# Nanobody design against a bacterial acylphosphatase

The target, a bacterial acylphosphatase: MPCLHCIVEGRVQGVGFRYFAENQALALGLSGWVRNLRDGSVETEAEGPREALEQYLAALRRGPAFARVSALRETWSEAEGRLQGFRVERTL

The starting nanobody, numbered sequentially like the target: QVQLQESGGGLVQPGGSLRLSCAASGSDVSDANMGWYRQAPGKQREPVAISYADGSTGYAEPVKGRFTISRDNAQNKVYLQMNSLKPEDTAVYYCWLFDLRTDDYSWGQGTQVTVSS

Structure prediction before any mutation:
């Protein structure tokens, strides 16, 4: 089962991005998390079927209506299946 | 604790206008991004407008040119002026606030806007 890790850059904090990401992940049945980073980016990790993760990735590239995504760094790996549900995590 | 209270909703004819108000407590709106979402029956909550703390604004495409967001930092409020209303604008409108100091966001309880002939 694949795992997707993303760093999303741009005007992505304070614009409802974490709420948007959570809603997308839950609608797609993904497990994982999303959080703000102190450098102004958003970090997320999700596990699930490849097709669902691709839809999640496409959603992240668009962002919510008030975001401006300038860059997205994606990394794919194999999941260990340890993530349960999808959570908004504290800022690091 | 941040609390948001919306007001100004109601029933209006197509082409009419309404002004929504959102009063915030527990956070200083000058340190926040604030805005409006809406939820029509059977649909997911969707973004409408944002007022950034730096004074800039953003609008969702269906409302551009018809809706104007503004803020009053002295009264700790944000407003949504809605003109040229259409039946498809019928929804519960929710105020939201993102506090730049705490990295938290909050939602109001919503105000109903109904546009019908």
């Amino acid at each position: 089962m694949p795992c997707l890790h993303c760093i999303v850059e741009g005007r992505v904090q304070g614009v409802g991005f974490r709420y948007f990401a959570e809603n997308q992940a839950l609608a797609l049945g993904l497990s994982g998390w999303v959080r703000n980073l102190r450098d102004g980016s958003v970090e997320t990790e999700a596990e699930g079927p490849r097709e669902a993760l691709e839809q999640y990735l496409a959603a992240l590239r668009r962002g919510p209506a008030f975001a401006r995504v300038s860059a997205l760094r994606e990394t794919w790996s194999e999941a260990e299946g340890r993530l349960q549900g999808f959570r908004v995590e504290r800022t690091l | 604790q941040v609390q948001l209270q919306e007001s100004g909703g109601g029933l209006v004819q197509p082409g009419g206008s309404l002004r929504l108000s959102c009063a915030a407590s527990g956070s200083d709106v000058s340190d926040a991004n604030m805005g409006w979402y809406r939820q029509a029956p059977g649909k997911q909550r969707e973004p409408v407008a944002i007022s950034y703390a730096d004074g800039s604004t953003g609008y969702a495409e269906p409302v551009k040119g018809r809706f104007t967001i503004s803020r009053d930092n002295a009264q700790n409020k944000v407003y949504l002026q809605m003109n040229s209303l259409k039946p498809e604008d019928t929804a519960v409108y929710y105020c939201w606030l993102f506090d730049l100091r705490t990295d938290d966001y909050s939602w109001g309880q919503g105000t109903q806007v109904t546009v019908s002939s």

All structures and effects described here are predictions from a structural model, unverified by measurement.

## 1. S56N

The first mutant replaces S56, in the binder's CDR2, with a somewhat larger amide. The starting design serves as the parent sequence and has no reliably modelled position on the target, so S56 has no known partner. The computed effect on binding is about neutral. The mutant's placement is just as uncertain, and the replacement is dropped.

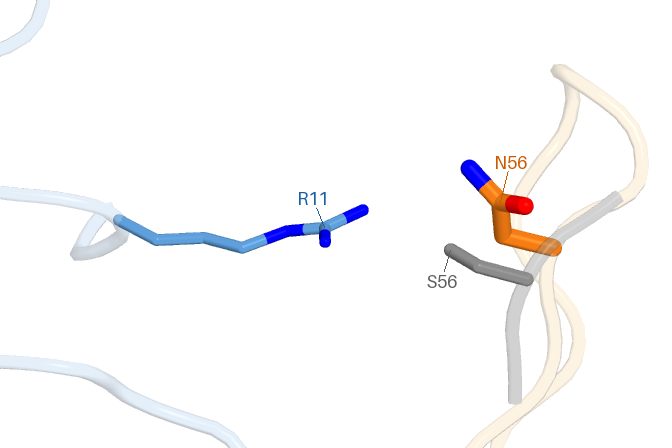
S56N is shown with target R11, with the old side chain in gray, the new one in orange and the target's residues in blue. Here and below, any dashes link polar atoms that lie close in one sampled model; the description keeps to bonds found in a majority of the models.

## 2. S56G

The same serine now loses its side chain, which allows the backbone more freedom. Predicted binding is essentially unchanged from the parent sequence. No clear binding arrangement emerges, and S56 stays. With both asparagine and glycine tolerated, this side chain seems to matter little here.

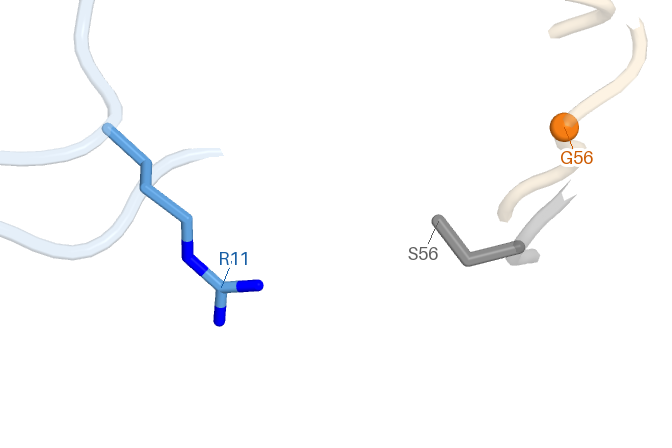
S56G is shown with target R11.

## 3. Y59H, F98W, D103E and Y105F

This mutant changes one CDR2 residue and three in CDR3, none with established contacts. Three rings are exchanged for other rings, and an acid is lengthened. Together, the replacements are expected to weaken binding. The complex remains poorly defined, and the loss cannot be traced to any one of them. All are discarded.

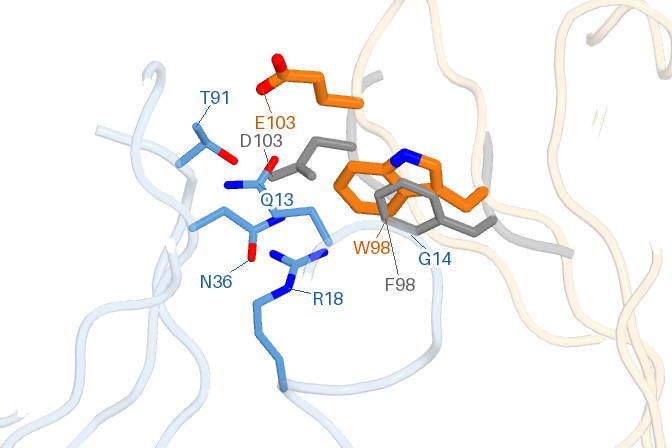
D103E and F98W are shown with target Q13, G14, R18, N36 and T91.

## 4. G58V

Binder G58, a CDR2 residue with no assigned partner, gains a branched, hydrophobic side chain. The model counts this as a loss for binding. There are no trustworthy contacts to explain why, although valine needs more room than glycine and restricts the backbone. G58 is retained.

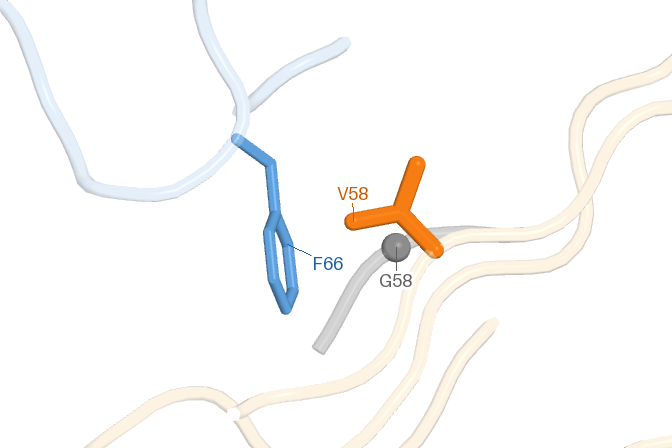
G58V is shown with target F66.

## 5. I50Y

At the start of the binder's CDR2, I50 gives way to a large aromatic residue. What the isoleucine touches is unresolved. Once this replacement is made, the predicted interaction weakens. Y50 cannot be placed reliably either, so crowding by the ring is only a possibility. The parent sequence stands.

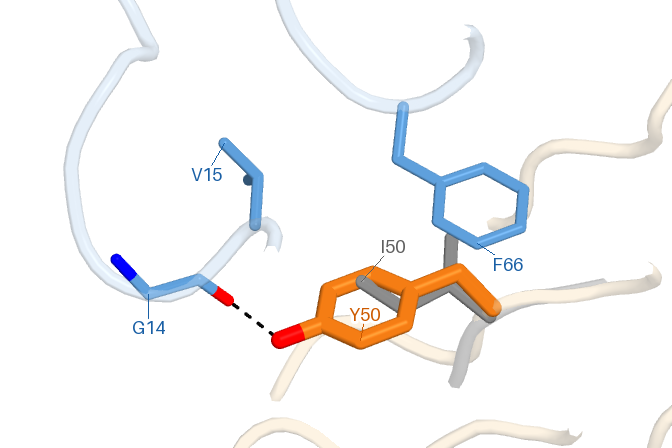
I50Y is shown with target G14, V15 and F66.

## 6. I50T

Threonine keeps the branching of I50 but is smaller and carries a hydroxyl group. Compared with the parent sequence, the computed effect on binding is negative. The mutant has no settled orientation and is rejected. Since larger and smaller replacements both fare worse, the position may need isoleucine's particular shape and nonpolar surface.

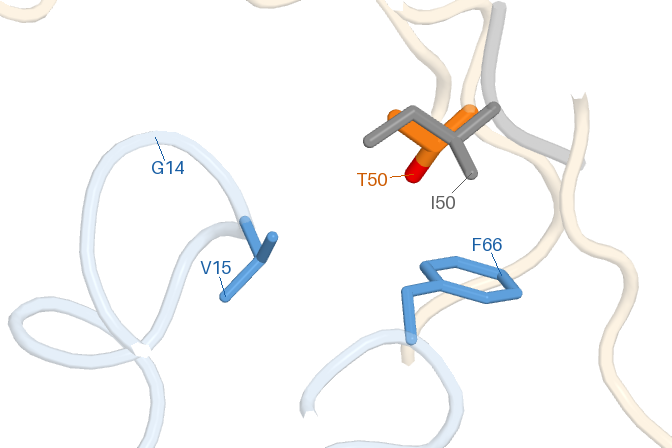
I50T is shown with target G14, V15 and F66.

## 7. Y105H

In the binder's CDR3, Y105, whose contacts are undetermined, becomes a smaller and more polar ring. The binding prediction is about the same as for the parent sequence. The model still cannot position the nanobody with confidence, so the result reveals little about this site. Y105 remains.

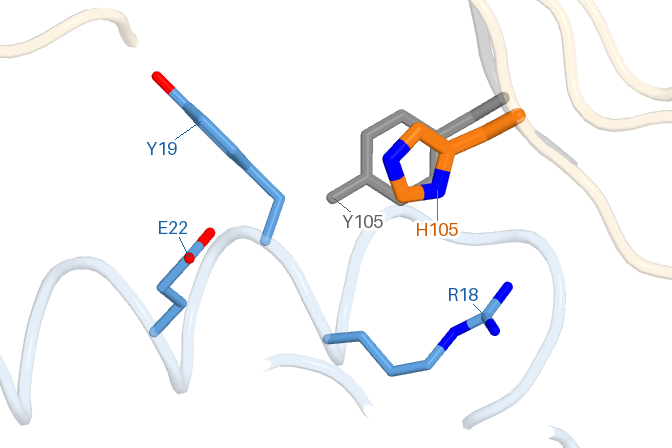
Y105H is shown with target R18, Y19 and E22.

## 8. I50P

This mutant exchanges binder I50 for proline, which constrains the backbone and cannot donate a backbone hydrogen bond. The replacement is expected to weaken binding, and it is dropped. No dependable contacts account for the result. Proline may disturb the local strand, and like tyrosine and threonine it lacks the shape of isoleucine.

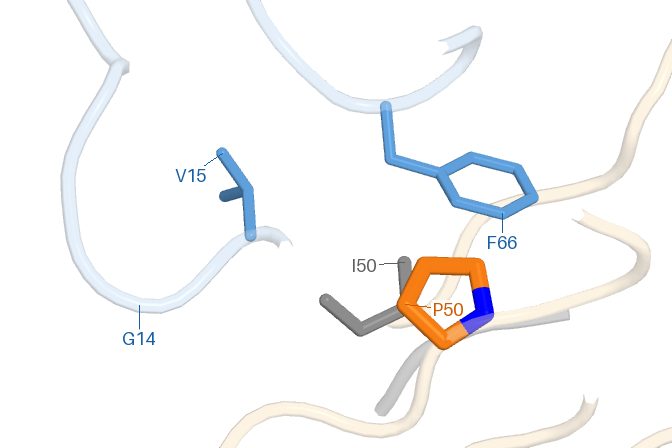
I50P is shown with target G14, V15 and F66.

## 9. N33S, Y52W, G58D and F98I

These replacements span all three CDRs, at positions with no defined partners in the parent sequence. They shorten a polar residue, enlarge a ring, add a charge and turn another ring into an aliphatic group. In the model, the combination is a loss for binding. The complex stays unresolved, leaving the cause unknown, and none is carried forward.

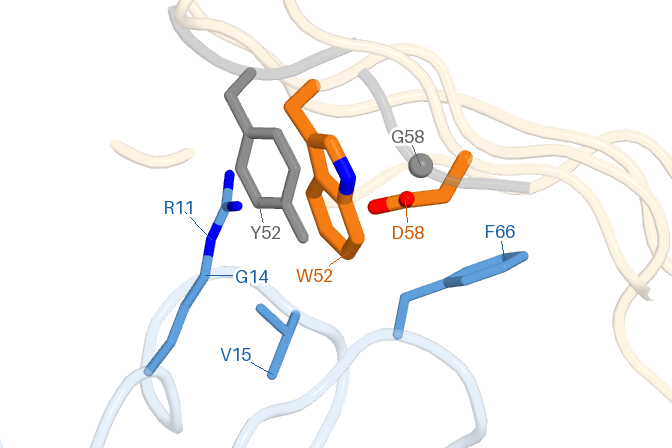
Y52W and G58D are shown with target R11, G14, V15 and F66.

## 10. F98R

Binder F98, a hydrophobic CDR3 residue with no reliable contacts, becomes a long, positively charged arginine. With this replacement, the modelled interaction is weaker. No credible arrangement appears to explain the loss, though a positive charge would be unwelcome near any of the target's own arginines. The mutant is set aside.

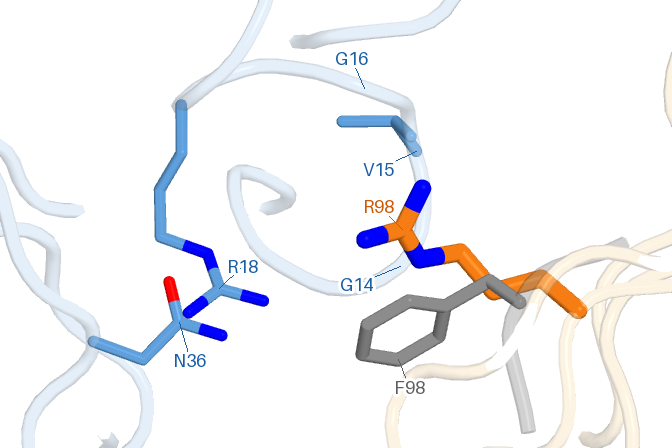
F98R is shown with target G14, V15, G16, R18 and N36.

## 11. F98D

The same phenylalanine becomes a short, negatively charged aspartate. The computed effect on binding is positive, and this mutant becomes the parent sequence.

The nanobody now takes up a well-defined position. Its D98 lies against target G14 and forms a salt bridge with R18, on a target helix. A small acid probably suits this site because it can approach the glycine-rich loop closely while pairing with the arginine. Neither phenylalanine nor arginine offers that pairing.

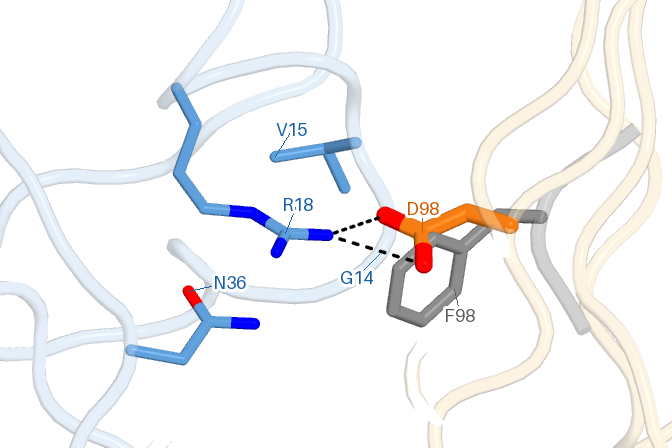
F98D is shown with target G14, V15, R18 and N36.

## 12. D98L

Binder D98, which touches target G14 and pairs with R18, is replaced by leucine, similar in shape but nonpolar. Predicted binding falls relative to the parent sequence, and the defined placement disappears. This suggests that the site needs the carboxylate, and that filling the space is not enough. D98 is kept.

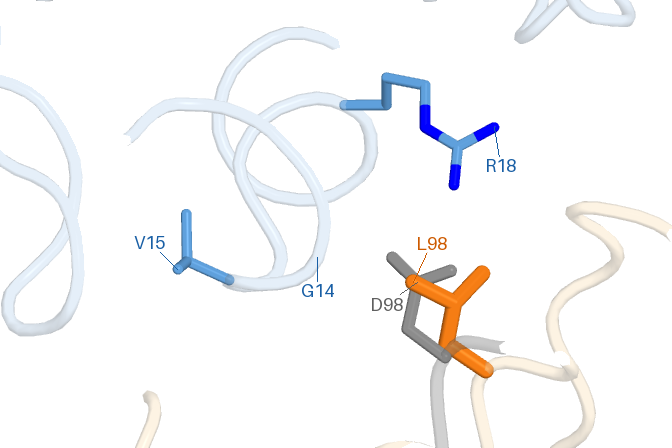
D98L is shown with target G14, V15 and R18.

## 13. D103N

In CDR3, binder D103 forms a salt bridge with target R18 and hydrogen bonds with T91, including its backbone. Asparagine keeps the size and removes the charge. The replacement is expected to strengthen binding, and it enters the parent sequence.

N103 gives up the salt bridge, but hydrogen-bonds to R18 through its own backbone, gains a hydrogen bond to target N36 and rests against T91. Elsewhere, binder Y37 meets target Y19, while binder N33 loses its packing against G14 and binder L100 leaves Q13 and G14. An amide can both donate and accept hydrogen bonds, which may suit this polar corner better than an acid does. The wider rearrangement could also contribute.

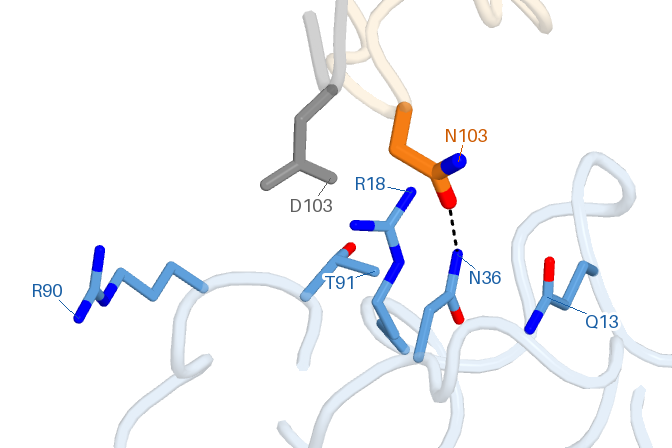
D103N is shown with target Q13, R18, N36, R90 and T91.

## 14. Y59E

Binder Y59, in CDR2, only grazes target F66. Here its ring is replaced by a flexible acid. The model sees a gain for binding, and E59 is carried forward. The glutamate makes the same marginal contact with F66, so the contacts do not explain the improvement.

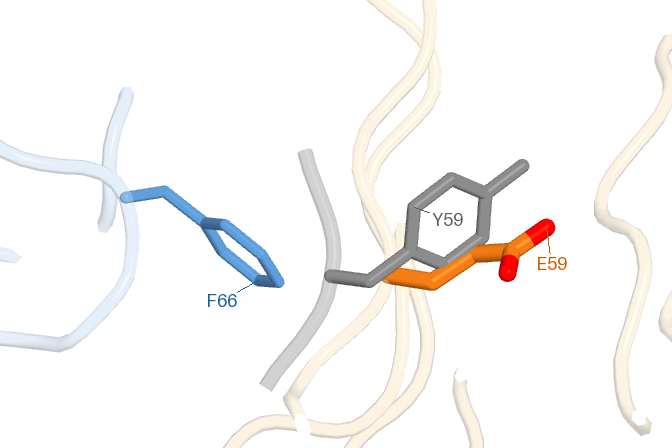
Y59E is shown with target F66.

## 15. N33L, Y52I, G58S and N103D

In the parent sequence, binder N33 hydrogen-bonds to the backbone of target G14, Y52 lies against R11, and G58 brushes F66. Binder N103 hydrogen-bonds with R18, N36 and T91. Once all four replacements are made, the predicted interaction is far weaker.

The nanobody binds in a different orientation. L33 only skims target G16, I52 moves onto F66, and S58 just reaches Y19. Of the partners at position 103, aspartate keeps only T91. Leucine has no side-chain group to bond with the G14 backbone, and N103D reverses a favorable change, so both are plausible causes. Their effects cannot be separated from the others, and the whole set is rejected.

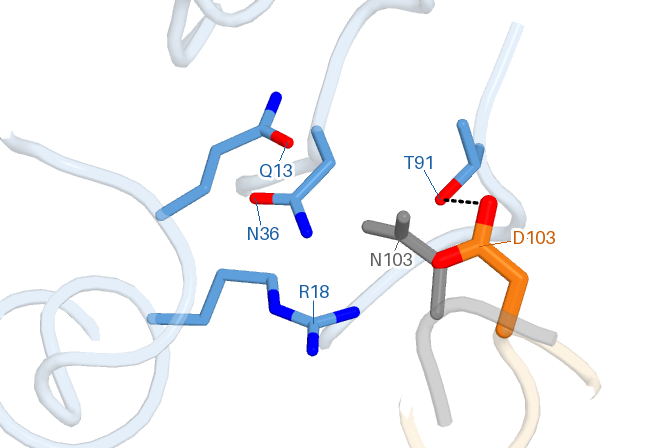
N103D is shown with target Q13, R18, N36 and T91.

## 16. V29I, A32S, Y52F and Y105E

Binder V29 and A32, in CDR1, have no persistent contact with the target. Binder Y52 rests against target R11, and Y105 against R18 and Y19. For the four replacements together, the computed effect on binding is positive, and all join the parent sequence.

I29 and S32 still make no lasting contact. F52 keeps R11 and adds target V15, a nonpolar neighbor that may suit a ring without a hydroxyl. E105 loses Y19 but stays against R18 and forms a salt bridge with it, so that this arginine now pairs with both D98 and E105. The changes at 52 and 105 offer reasonable explanations, but neither is tested alone.

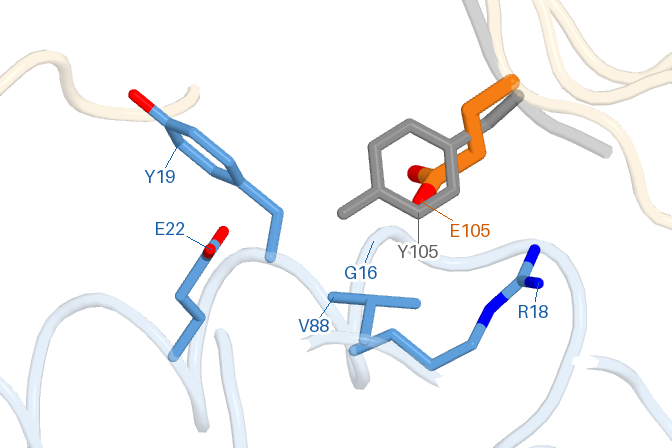
Y105E is shown with target G16, R18, Y19, E22 and V88.

## 17. F52W, D54Q, E59I and W96Y

In the binder's CDR2, F52 contacts target R11 and V15, D54 forms a salt bridge with R11, and E59 lightly touches F66. In CDR3, W96 covers target G14, V15 and G16. With these four replacements, predicted binding is much weaker, and none is kept.

W52 holds R11 but trades V15 for F66, Q54 has no stable partner, and I59 remains marginal. Y96 contacts only G16, hydrogen-bonding to its backbone. Other new hydrogen bonds join binder Y37 to the V15 backbone, binder R45 to Y19 and binder D98 to the G14 backbone. Meanwhile, N33 loses its bond to G14 and Y37 its packing against Y19. The added bonds apparently cannot make up for the lost salt bridge and reduced coverage of the loop, though no single replacement can be blamed.

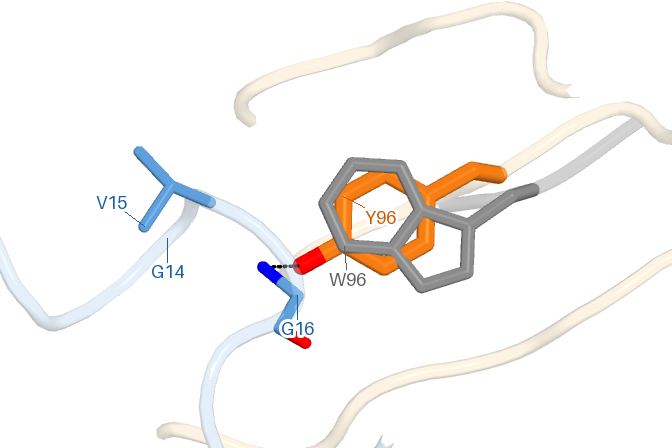
W96Y is shown with target G14, V15 and G16.

## The final design

The best design is mutant 16, which carries V29I, A32S, Y52F, Y59E, F98D, D103N and Y105E. It is predicted to bind far better than the starting nanobody, with a confidently modelled interface.

Final sequence: QVQLQESGGGLVQPGGSLRLSCAASGSDISDSNMGWYRQAPGKQREPVAISFADGSTGEAEPVKGRFTISRDNAQNKVYLQMNSLKPEDTAVYYCWLDDLRTNDESWGQGTQVTVSS

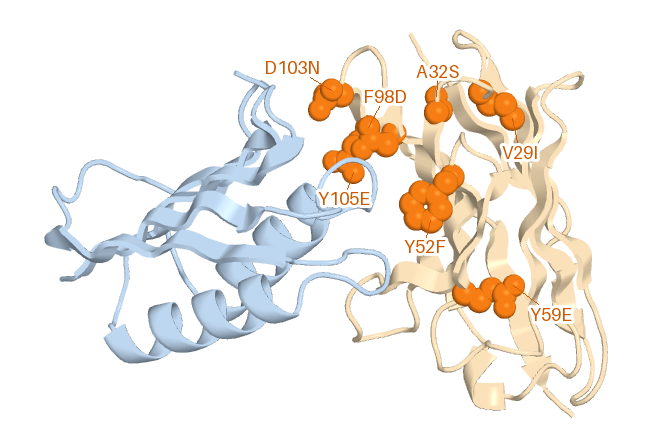
The final complex is shown with the target in pale blue, the binder in pale orange and the side chains that differ from the start as orange spheres.

## What this target wants from a binder

The predictions favor acidic partners for two target arginines. R18 pairs with binder D98 and E105, and R11 with binder D54. The evidence is clearest at position 98, where aspartate outperforms phenylalanine, arginine and leucine. Acid is not preferred everywhere, however: position 103 does better with a neutral amide, which reaches target N36 and T91.

The target loop from G14 to G16 is met by a broad ring at binder W96 and a backbone-binding amide at N33, while binder I50 and F52 supply nonpolar surface for V15. Binder I50 and P47 contact target F66, and the framework residues Y37, R45 and W107 surround target Y19. Most of these roles rest on modelled contacts or combined replacements, so they are less certain. Glutamate is favored over tyrosine at binder position 59, for no evident structural reason.

The predictions argue against a hydrophobic or positive side chain at binder position 98, against tyrosine, threonine or proline at 50, and against valine at 58. They also discourage combinations that give up the R11 salt bridge, the hydrogen bond to the G14 backbone or the tryptophan's coverage of the loop, even when new hydrogen bonds appear elsewhere.